Mutating a nanobody against ribosomal protein eL33

The target was the large ribosomal subunit protein eL33 from the TACK group of archaea.

Target sequence: MIRAPGLIISFRRGPRYQYNRQVLIKILDENIPRRSLVGARVEYVDKHGNRYVGRIVRVHGKGWNNVYRAIFYHGLPGQAINSRVVVIKK

Starting nanobody, numbered sequentially along the chain: EVQLVESGGGVVQPGGSLRLSCVASRIDVSRTVMAWYRQTPGNQRDWLATIRRDGVPDYADSVKGRFTVSRDNAKNTVYLQMNSLRPEDTALYYCRDLIKDYWGQGTLVTVSS

Computed backbone of the complex, before any changes:
Amino acid sequence: MIRAPGLIISFRRGPRYQYNRQVLIKILDENIPRRSLVGARVEYVDKHGNRYVGRIVRVHGKGWNNVYRAIFYHGLPGQAINSRVVVIKK
Amino acid sequence: EVQLVESGGGVVQPGGSLRLSCVASRIDVSRTVMAWYRQTPGNQRDWLATIRRDGVPDYADSVKGRFTVSRDNAKNTVYLQMNSLRPEDTALYYCRDLIKDYWGQGTLVTVSS
Repeated sequence: MIRAPGLIISFRRGPRYQYNRQVLIKILDENIPRRSLVGARVEYVDKHGNRYVGRIVRVHGKGWNNVYRAIFYHGLPGQAINSRVVVIKK
Repeated sequence: EVQLVESGGGVVQPGGSLRLSCVASRIDVSRTVMAWYRQTPGNQRDWLATIRRDGVPDYADSVKGRFTVSRDNAKNTVYLQMNSLRPEDTALYYCRDLIKDYWGQGTLVTVSS
């Protein structure tokens, strides 16, 4: 099981995705093999204790910058930008 | 060109304290997410702490309670206050702009008796 800290670095919008469900996550742990976290569960907990769950769906770009695209099941609050997430892969 | 210059490293006894500084040029430390990392020989860099644009810090479990990250926007400088130092804290310490992905050159901290 891998548990890695990540940072939400931007919100993304595509034609089919709206309102802060799609994000870029930079993995803070430099020891995890690049490109290895596709399919991982992502969790964000806001300041009120509300838990938001999503999945890493693909590598962003070539993957060497340790950034992934993730989609959360529900929209994130705007203050989630630059907040810590936990990325979990079993 | 962006430059991050760390300083304040040195030799200290176990239990001691050091304050590291990271002076930035050509970026504004208050408009990005700044981070501290460290690296021991034969290993990759380990994340230690971040400080957000709004000044909210976050820490890796291994240093929480001993290390404090802070920022002085007027000096465009980020600090890492390291207390209760242990021999395993011996490492090269780097600051990093997490958004633009720039690294400093590092400052060496040696904790030994």

All structures and outcomes here are model predictions, so experiments might show different effects on binding.

1. The first mutant carried R52Y in the nanobody's CDR2 and was predicted to bind about as well as the starting design. The arginine had rested against target N82 and hydrogen bonded to S83, whereas the tyrosine lay against target L7, S83 and R84. Elsewhere, binder W47 lost target R84 and binder I99 lost target I9. The gains and losses apparently balanced, and the starting design was kept.

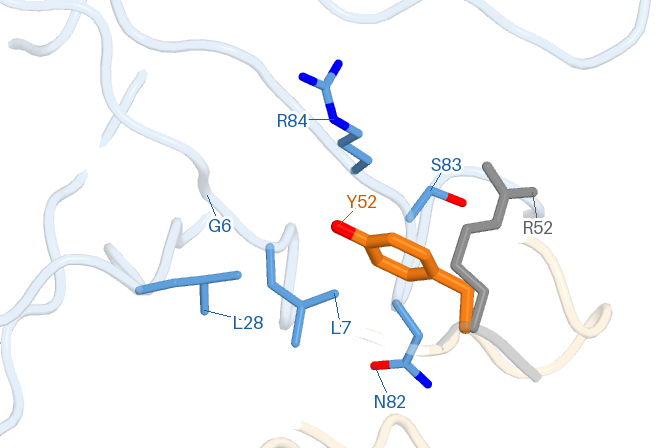
R52Y near target L7, N82, S83 and R84, with the old binder overlaid on the new pose; in close-ups the old side chain is gray, the new one orange and target residues blue. Here and below, any dashes link polar atoms that lie close in one sampled model; the text counts only contacts that most of the models share.

2. With L98G in CDR3, the nanobody was expected to be a much weaker binder. The leucine had packed against target L28, a pairing of two hydrophobic side chains. Glycine has no side chain and only grazed target K26. In this setting, the packing seemed to have been given up with nothing to replace it.

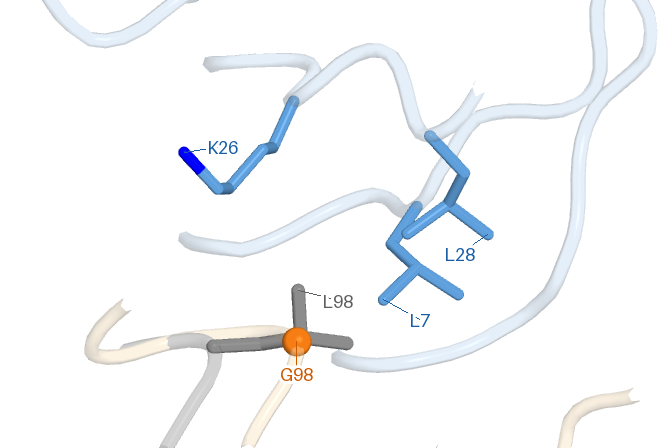
L98G with target L7, K26 and L28.

3. R53T, in CDR2, left predicted binding essentially unchanged. The arginine had hydrogen bonded to target N82, which the shorter threonine hardly reached. That bond evidently added little, as can happen when water is an equally good partner for both polar groups. The mutation was not adopted.

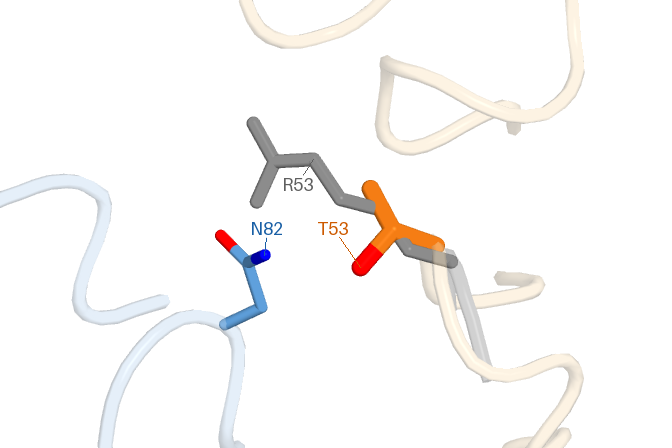
R53T beside target N82.

4. The CDR3 mutant R96Y was a far poorer predicted binder than the starting design. The arginine had formed a salt bridge with target E30 while sitting close to the like charge of target K26. Tyrosine removed that repulsion, hydrogen bonding to K26 and packing against it, and binder L98 gained contact with target L7. Despite these additions the mutant fell well behind, which suggested that the lost E30 salt bridge mattered more.

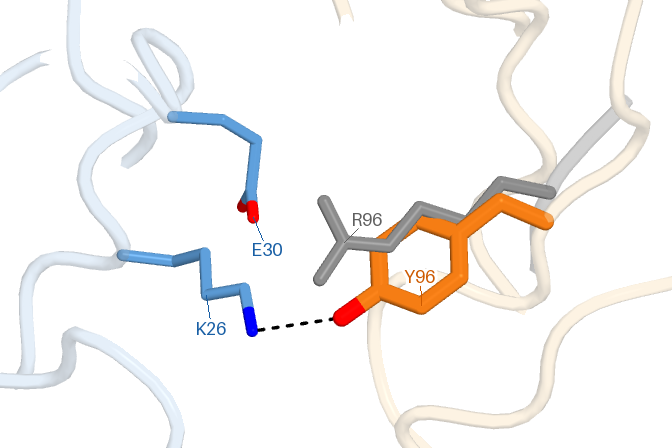
R96Y with target K26 and E30.

5. Combining R52S and D58E in CDR2 with I99F in CDR3 gave a mutant that was predicted to bind much worse. The original residues had engaged target N82 and S83 (from R52), R84 (from D58) and I9 (from I99). The mutant could not be placed on the target with confidence, so its new contacts could not be read, and no single mutation could be blamed.

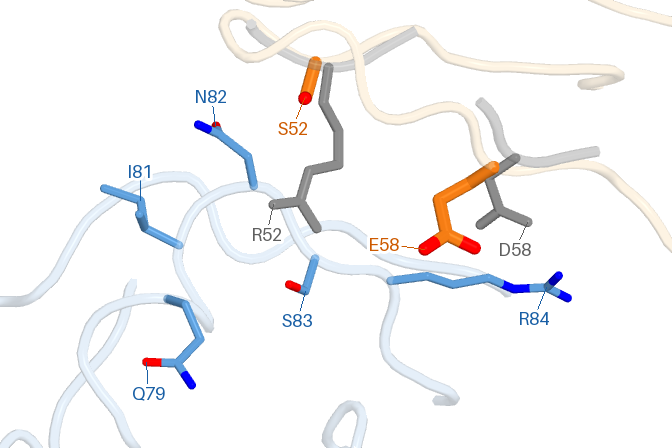
R52S and D58E with target Q79, I81, N82, S83 and R84.

6. L98D in CDR3 was expected to make a weaker binder. Aspartate still touched target L28, and binder R52 and R96 gained hydrogen bonds to the target backbone. However, framework Y37 lost its bond to the backbone of target L28, and framework Q44 and D46 both let go of target N31. A carboxylate is a poor neighbor for a leucine, and it may have shifted the nanobody enough to break these framework contacts.

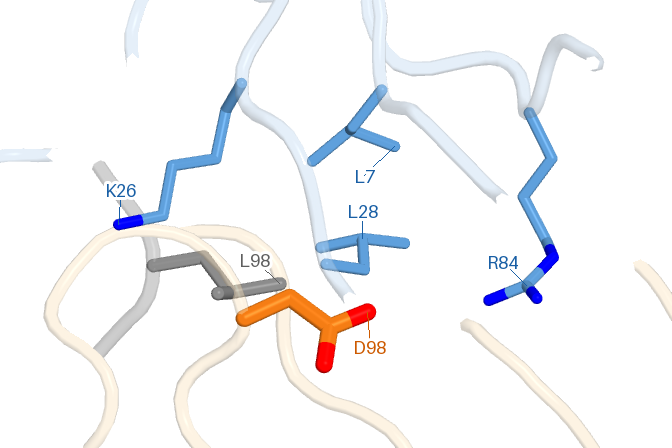
L98D with target L7, K26, L28 and R84.

7. The single CDR2 mutation D58Q produced a much poorer predicted binder. The aspartate had both packed against target R84 and formed a salt bridge with it. Glutamine is longer and uncharged, so it could not keep that ion pair. The mutant's placement was too uncertain to describe, but the result pointed to D58 as an anchor.

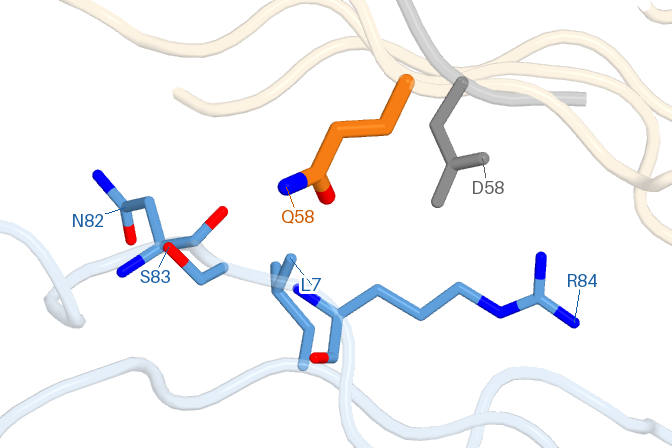
D58Q with target L7, N82, S83 and R84.

8. Shortening a CDR3 side chain with I99V gave a mutant predicted to bind worse. Isoleucine had reached I9 on a target strand, but valine, just one carbon smaller, made no lasting contact with the target. Position 99 seemed to need enough length to span the gap.

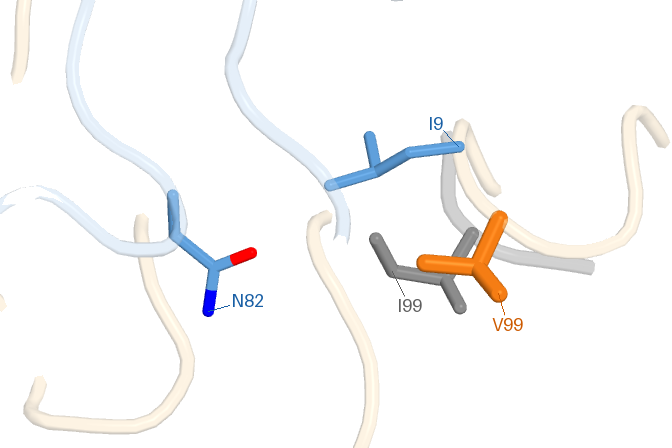
I99V with target I9 and N82.

9. D58Y, in CDR2, was expected to be a far weaker binder. The tyrosine packed against target S83 and R84, so the position stayed in the interface, but the salt bridge was gone. Together with D58Q, this suggested that R84 needed an opposite charge and that contact alone was no substitute. The starting design remained the best design so far.

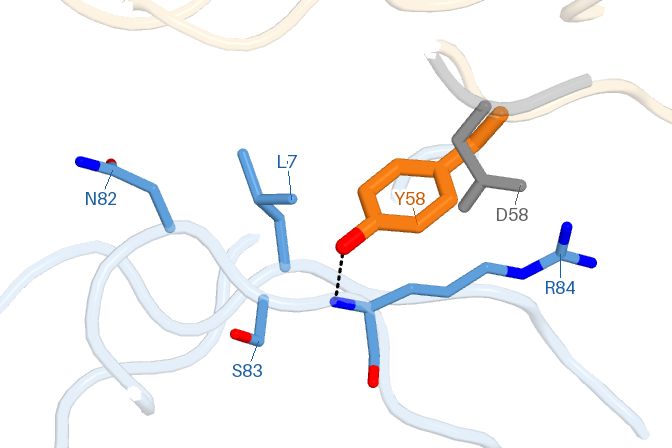
D58Y with target L7, N82, S83 and R84.

10. The next mutant joined R52Y in CDR2 with L98G and K100R in CDR3, and it was predicted to bind better. Y52 traded the arginine's contacts for a hydrogen bond to the backbone of target G6 and packing on S83 and R84. G98 gave up target L28 but bonded to K26 through its own backbone. Position 100 had no steady contact before or after. Binder W47 gained target D29, and R53 bonded to the backbone of target I81 and N82, while binder V33, Q44 and W47 each lost a contact.

Alone, R52Y had been neutral and L98G very costly, and neither had made its new hydrogen bond. The combination may have allowed a slightly different seating, though the share of each mutation could not be separated. All three were carried forward.

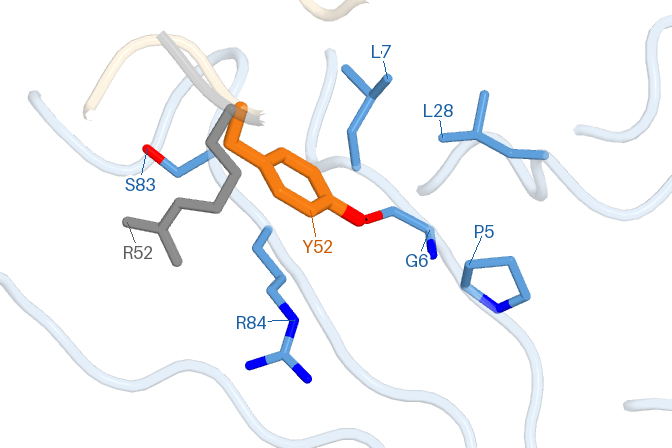
R52Y with target P5, G6, L7, L28, S83 and R84, the old binder overlaid on the new pose.

11. On this new background, R53T in CDR2 gave a better predicted binder. The arginine had packed on target N82 and bonded to the backbone of I81 and N82, whereas threonine only brushed N82. Binder D58 gained packing against target R84. The lost bonds did not explain the improvement, though a smaller residue may have let CDR2 settle around D58. A mutation that had been neutral in mutant 3 thus joined the best design so far.

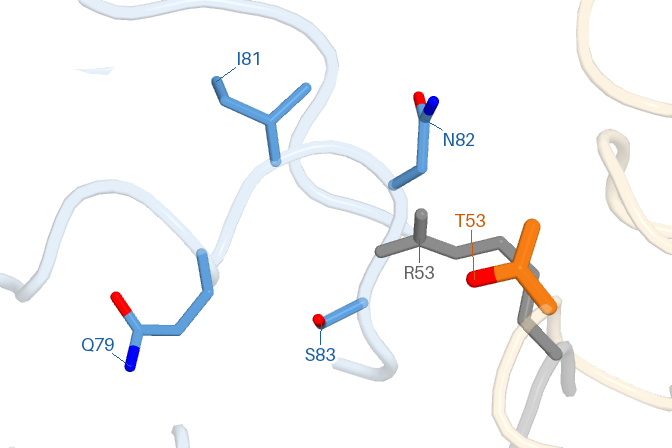
R53T with target Q79, I81, N82 and S83.

12. R96T in CDR3 was predicted to bind far worse than the best design so far. Threonine made no steady target contact, so both the E30 salt bridge and the repulsion from K26 disappeared. Binder Y37 and W47 gained packing on target E30 and L28, while Y52 lost its bond to target G6. As with R96Y, the salt bridge appeared to be worth more than relief from the nearby like charge.

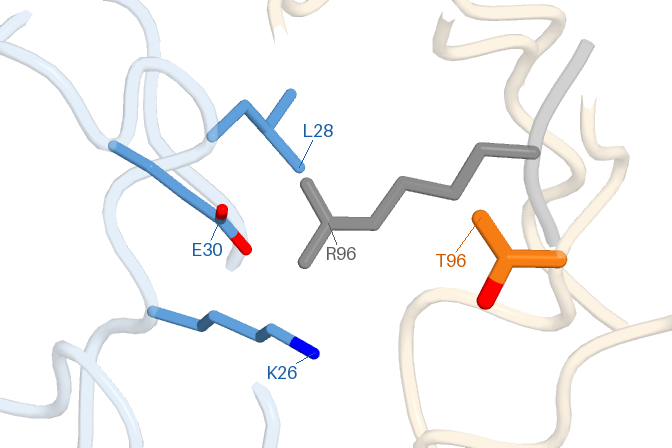
R96T with target K26, L28 and E30.

13. Reverting the CDR2 tyrosine with Y52R was expected to give a much weaker binder. Arginine packed on target S83 and hydrogen bonded to it, but lacked the tyrosine's contacts with G6 and R84. The losses spread further: binder T50 left target L28, G98 lost its bond to K26, and I99 left N82. This single reversion showed that tyrosine, neutral in the starting design, had become important here, perhaps by holding the pose that those other contacts needed.

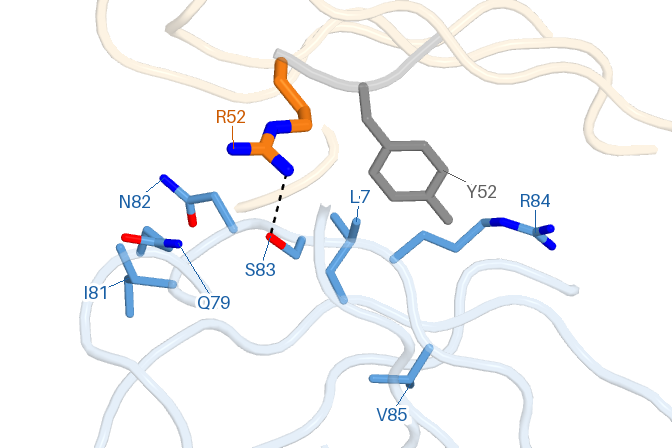
Y52R with target L7, Q79, I81, N82, S83, R84 and V85.

14. The CDR3 mutant G98H was a poorer predicted binder. Histidine kept the backbone bond to target K26, added another hydrogen bond to it and packed on target L7 and L28. Binder W47 also gained L28, but Y52 lost its bond to the backbone of target G6. Filling the space at position 98 may have disturbed the seating that suited Y52, outweighing the local gains.

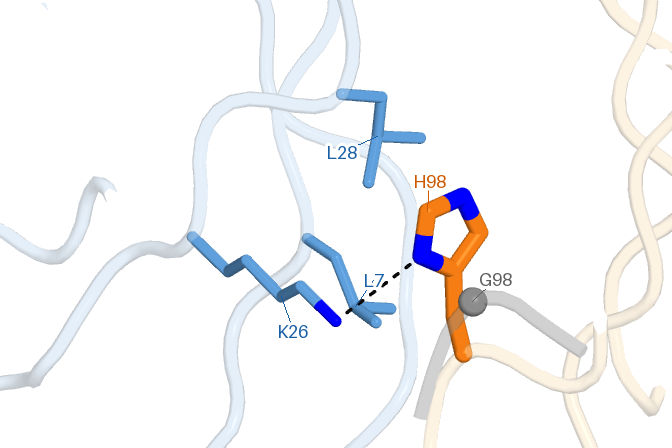
G98H with target L7, K26 and L28.

15. With T50S in CDR2, predicted binding stayed about level. Threonine had packed against target L28, and serine, lacking its methyl group, scarcely touched it. Binder W47 picked up L28 and binder I99 picked up target L7, which may have covered the loss. T50 was retained.

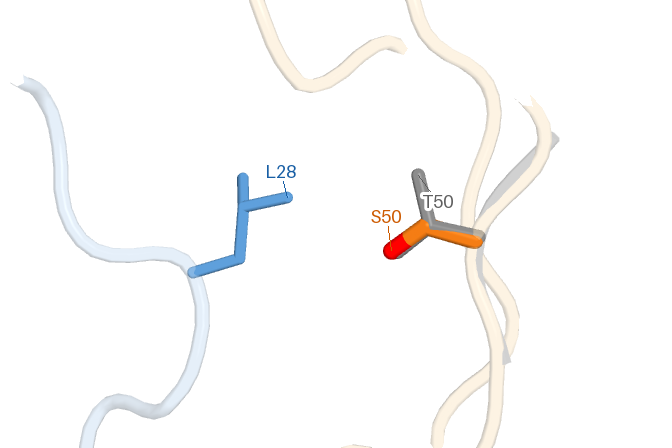
T50S beside target L28.

16. Three CDR2 mutations together, T50Q, Y52F and D58E, were predicted to make the nanobody bind worse. Q50 still packed on target L28. F52 lay against target L7 and R84, but without a hydroxyl it made no bond to G6. E58 kept its negative charge yet left target R84 for P5, while binder D54 formed a salt bridge with R84 instead. Binder V56 and W47 gained packing on target R84 and L28. Either the missing G6 bond or the rearranged ion pair could have caused the decline.

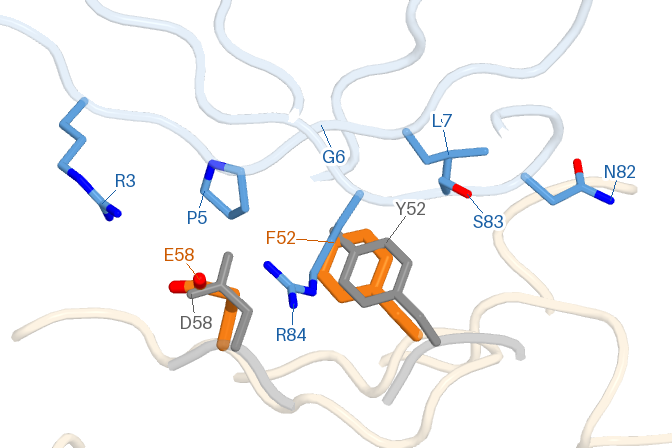
Y52F and D58E with target R3, P5, G6, L7, N82, S83 and R84.

17. Another CDR2 trio, T53S, V56Y and D58L, was expected to be a weaker binder. S53 lost the threonine's faint contact with target N82, and Y56 packed on target R84, which valine had only skimmed. L58 moved to target P5, and binder D54 again took over the R84 salt bridge. Framework R45 gained a backbone bond to target N31, but binder V33, T50 and Y52 lost packing on target L7, L28 and S83, respectively. The result fitted a preference for aspartate at 58 without isolating it.

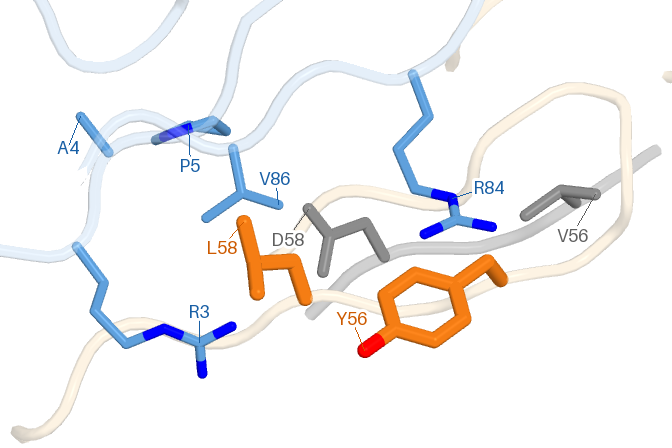
D58L and V56Y with target R3, A4, P5, R84 and V86.

18. Introducing R96Y, I99V and D101T together in CDR3 yielded a poorer predicted binder. V99 kept the isoleucine's packing on target N82, and binder W47 gained target L28. Y96 and T101 both hydrogen bonded to target K26, but two salt bridges were gone, from R96 to target E30 and from D101 to target K26. Neutral hydrogen bonds probably did not replace these charge pairs, although the three mutations could not be weighed separately.

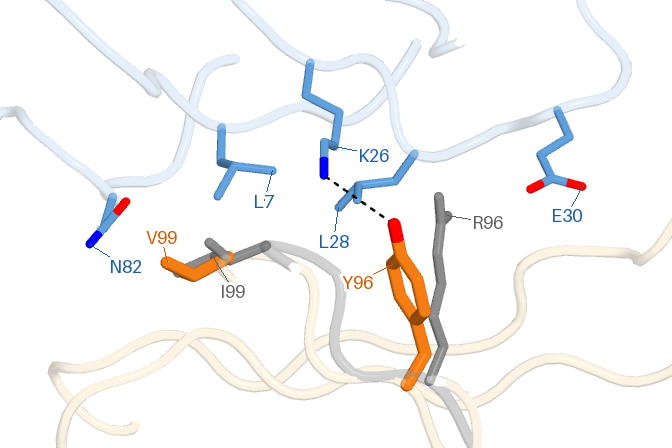
R96Y and I99V with target L7, K26, L28, E30 and N82.

19. I99R in CDR3 was predicted to bind better than the best design so far. Isoleucine had packed only on target N82. Arginine packed on both I9 and N82, and hydrogen bonded to N82 and to the backbone of I9. Framework Q44 gained a bond to the backbone of target E30, while G98 lost its bond to target K26. Where valine had fallen short, arginine apparently offered a long stem for packing and a polar tip for hydrogen bonding. The mutation was kept.

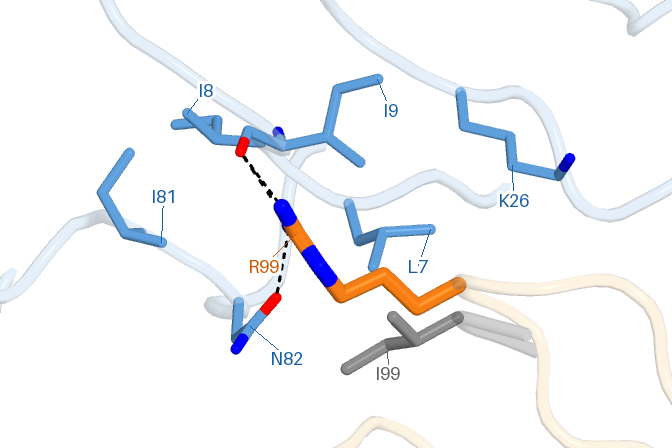
I99R with target L7, I8, I9, K26, I81 and N82.

Mutant 19 was the best design overall, carrying R52Y, R53T, L98G, I99R and K100R. It was expected to be a much stronger binder than the starting nanobody, and its interface was modelled with confidence.

Final sequence: EVQLVESGGGVVQPGGSLRLSCVASRIDVSRTVMAWYRQTPGNQRDWLATIYTDGVPDYADSVKGRFTVSRDNAKNTVYLQMNSLRPEDTALYYCRDGRRDYWGQGTLVTVSS

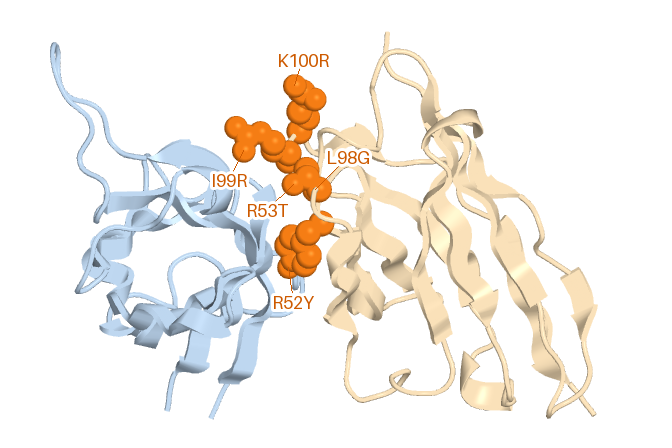
The final complex, with the target in pale blue, the binder in pale orange and the side chains that differ from the start as orange spheres.

Against this target, the predictions favored two charged anchors on the binder: aspartate at 58 for target R84, and arginine at 96 for target E30. Every mutant that replaced either was a poorer predicted binder. Binder D101 paired with target K26, though it was never tested alone. Along the target's strands, the predictions favored tyrosine at 52, bonding to the G6 backbone and covering L7, S83 and R84, and a long, hydrogen-bonding arginine at 99, reaching I9 and N82. Around these, binder V33 and W47 packed on target L7, N82 and P5, while Y37, T50, Q44 and D46 held the target loop from L28 to N31.

Some preferences depended on context. Glycine at 98 was favored only in the company of Y52 and R100, the latter having no clear role in the contacts, and threonine at 53 helped only after those changes. The predictions argued against removing the anchoring charges, shortening residue 99, placing aspartate at 98, or filling that position with histidine once Y52 was in place. Extra local contacts did not improve predicted binding when they came at the expense of the anchoring salt bridges or the bond to target G6.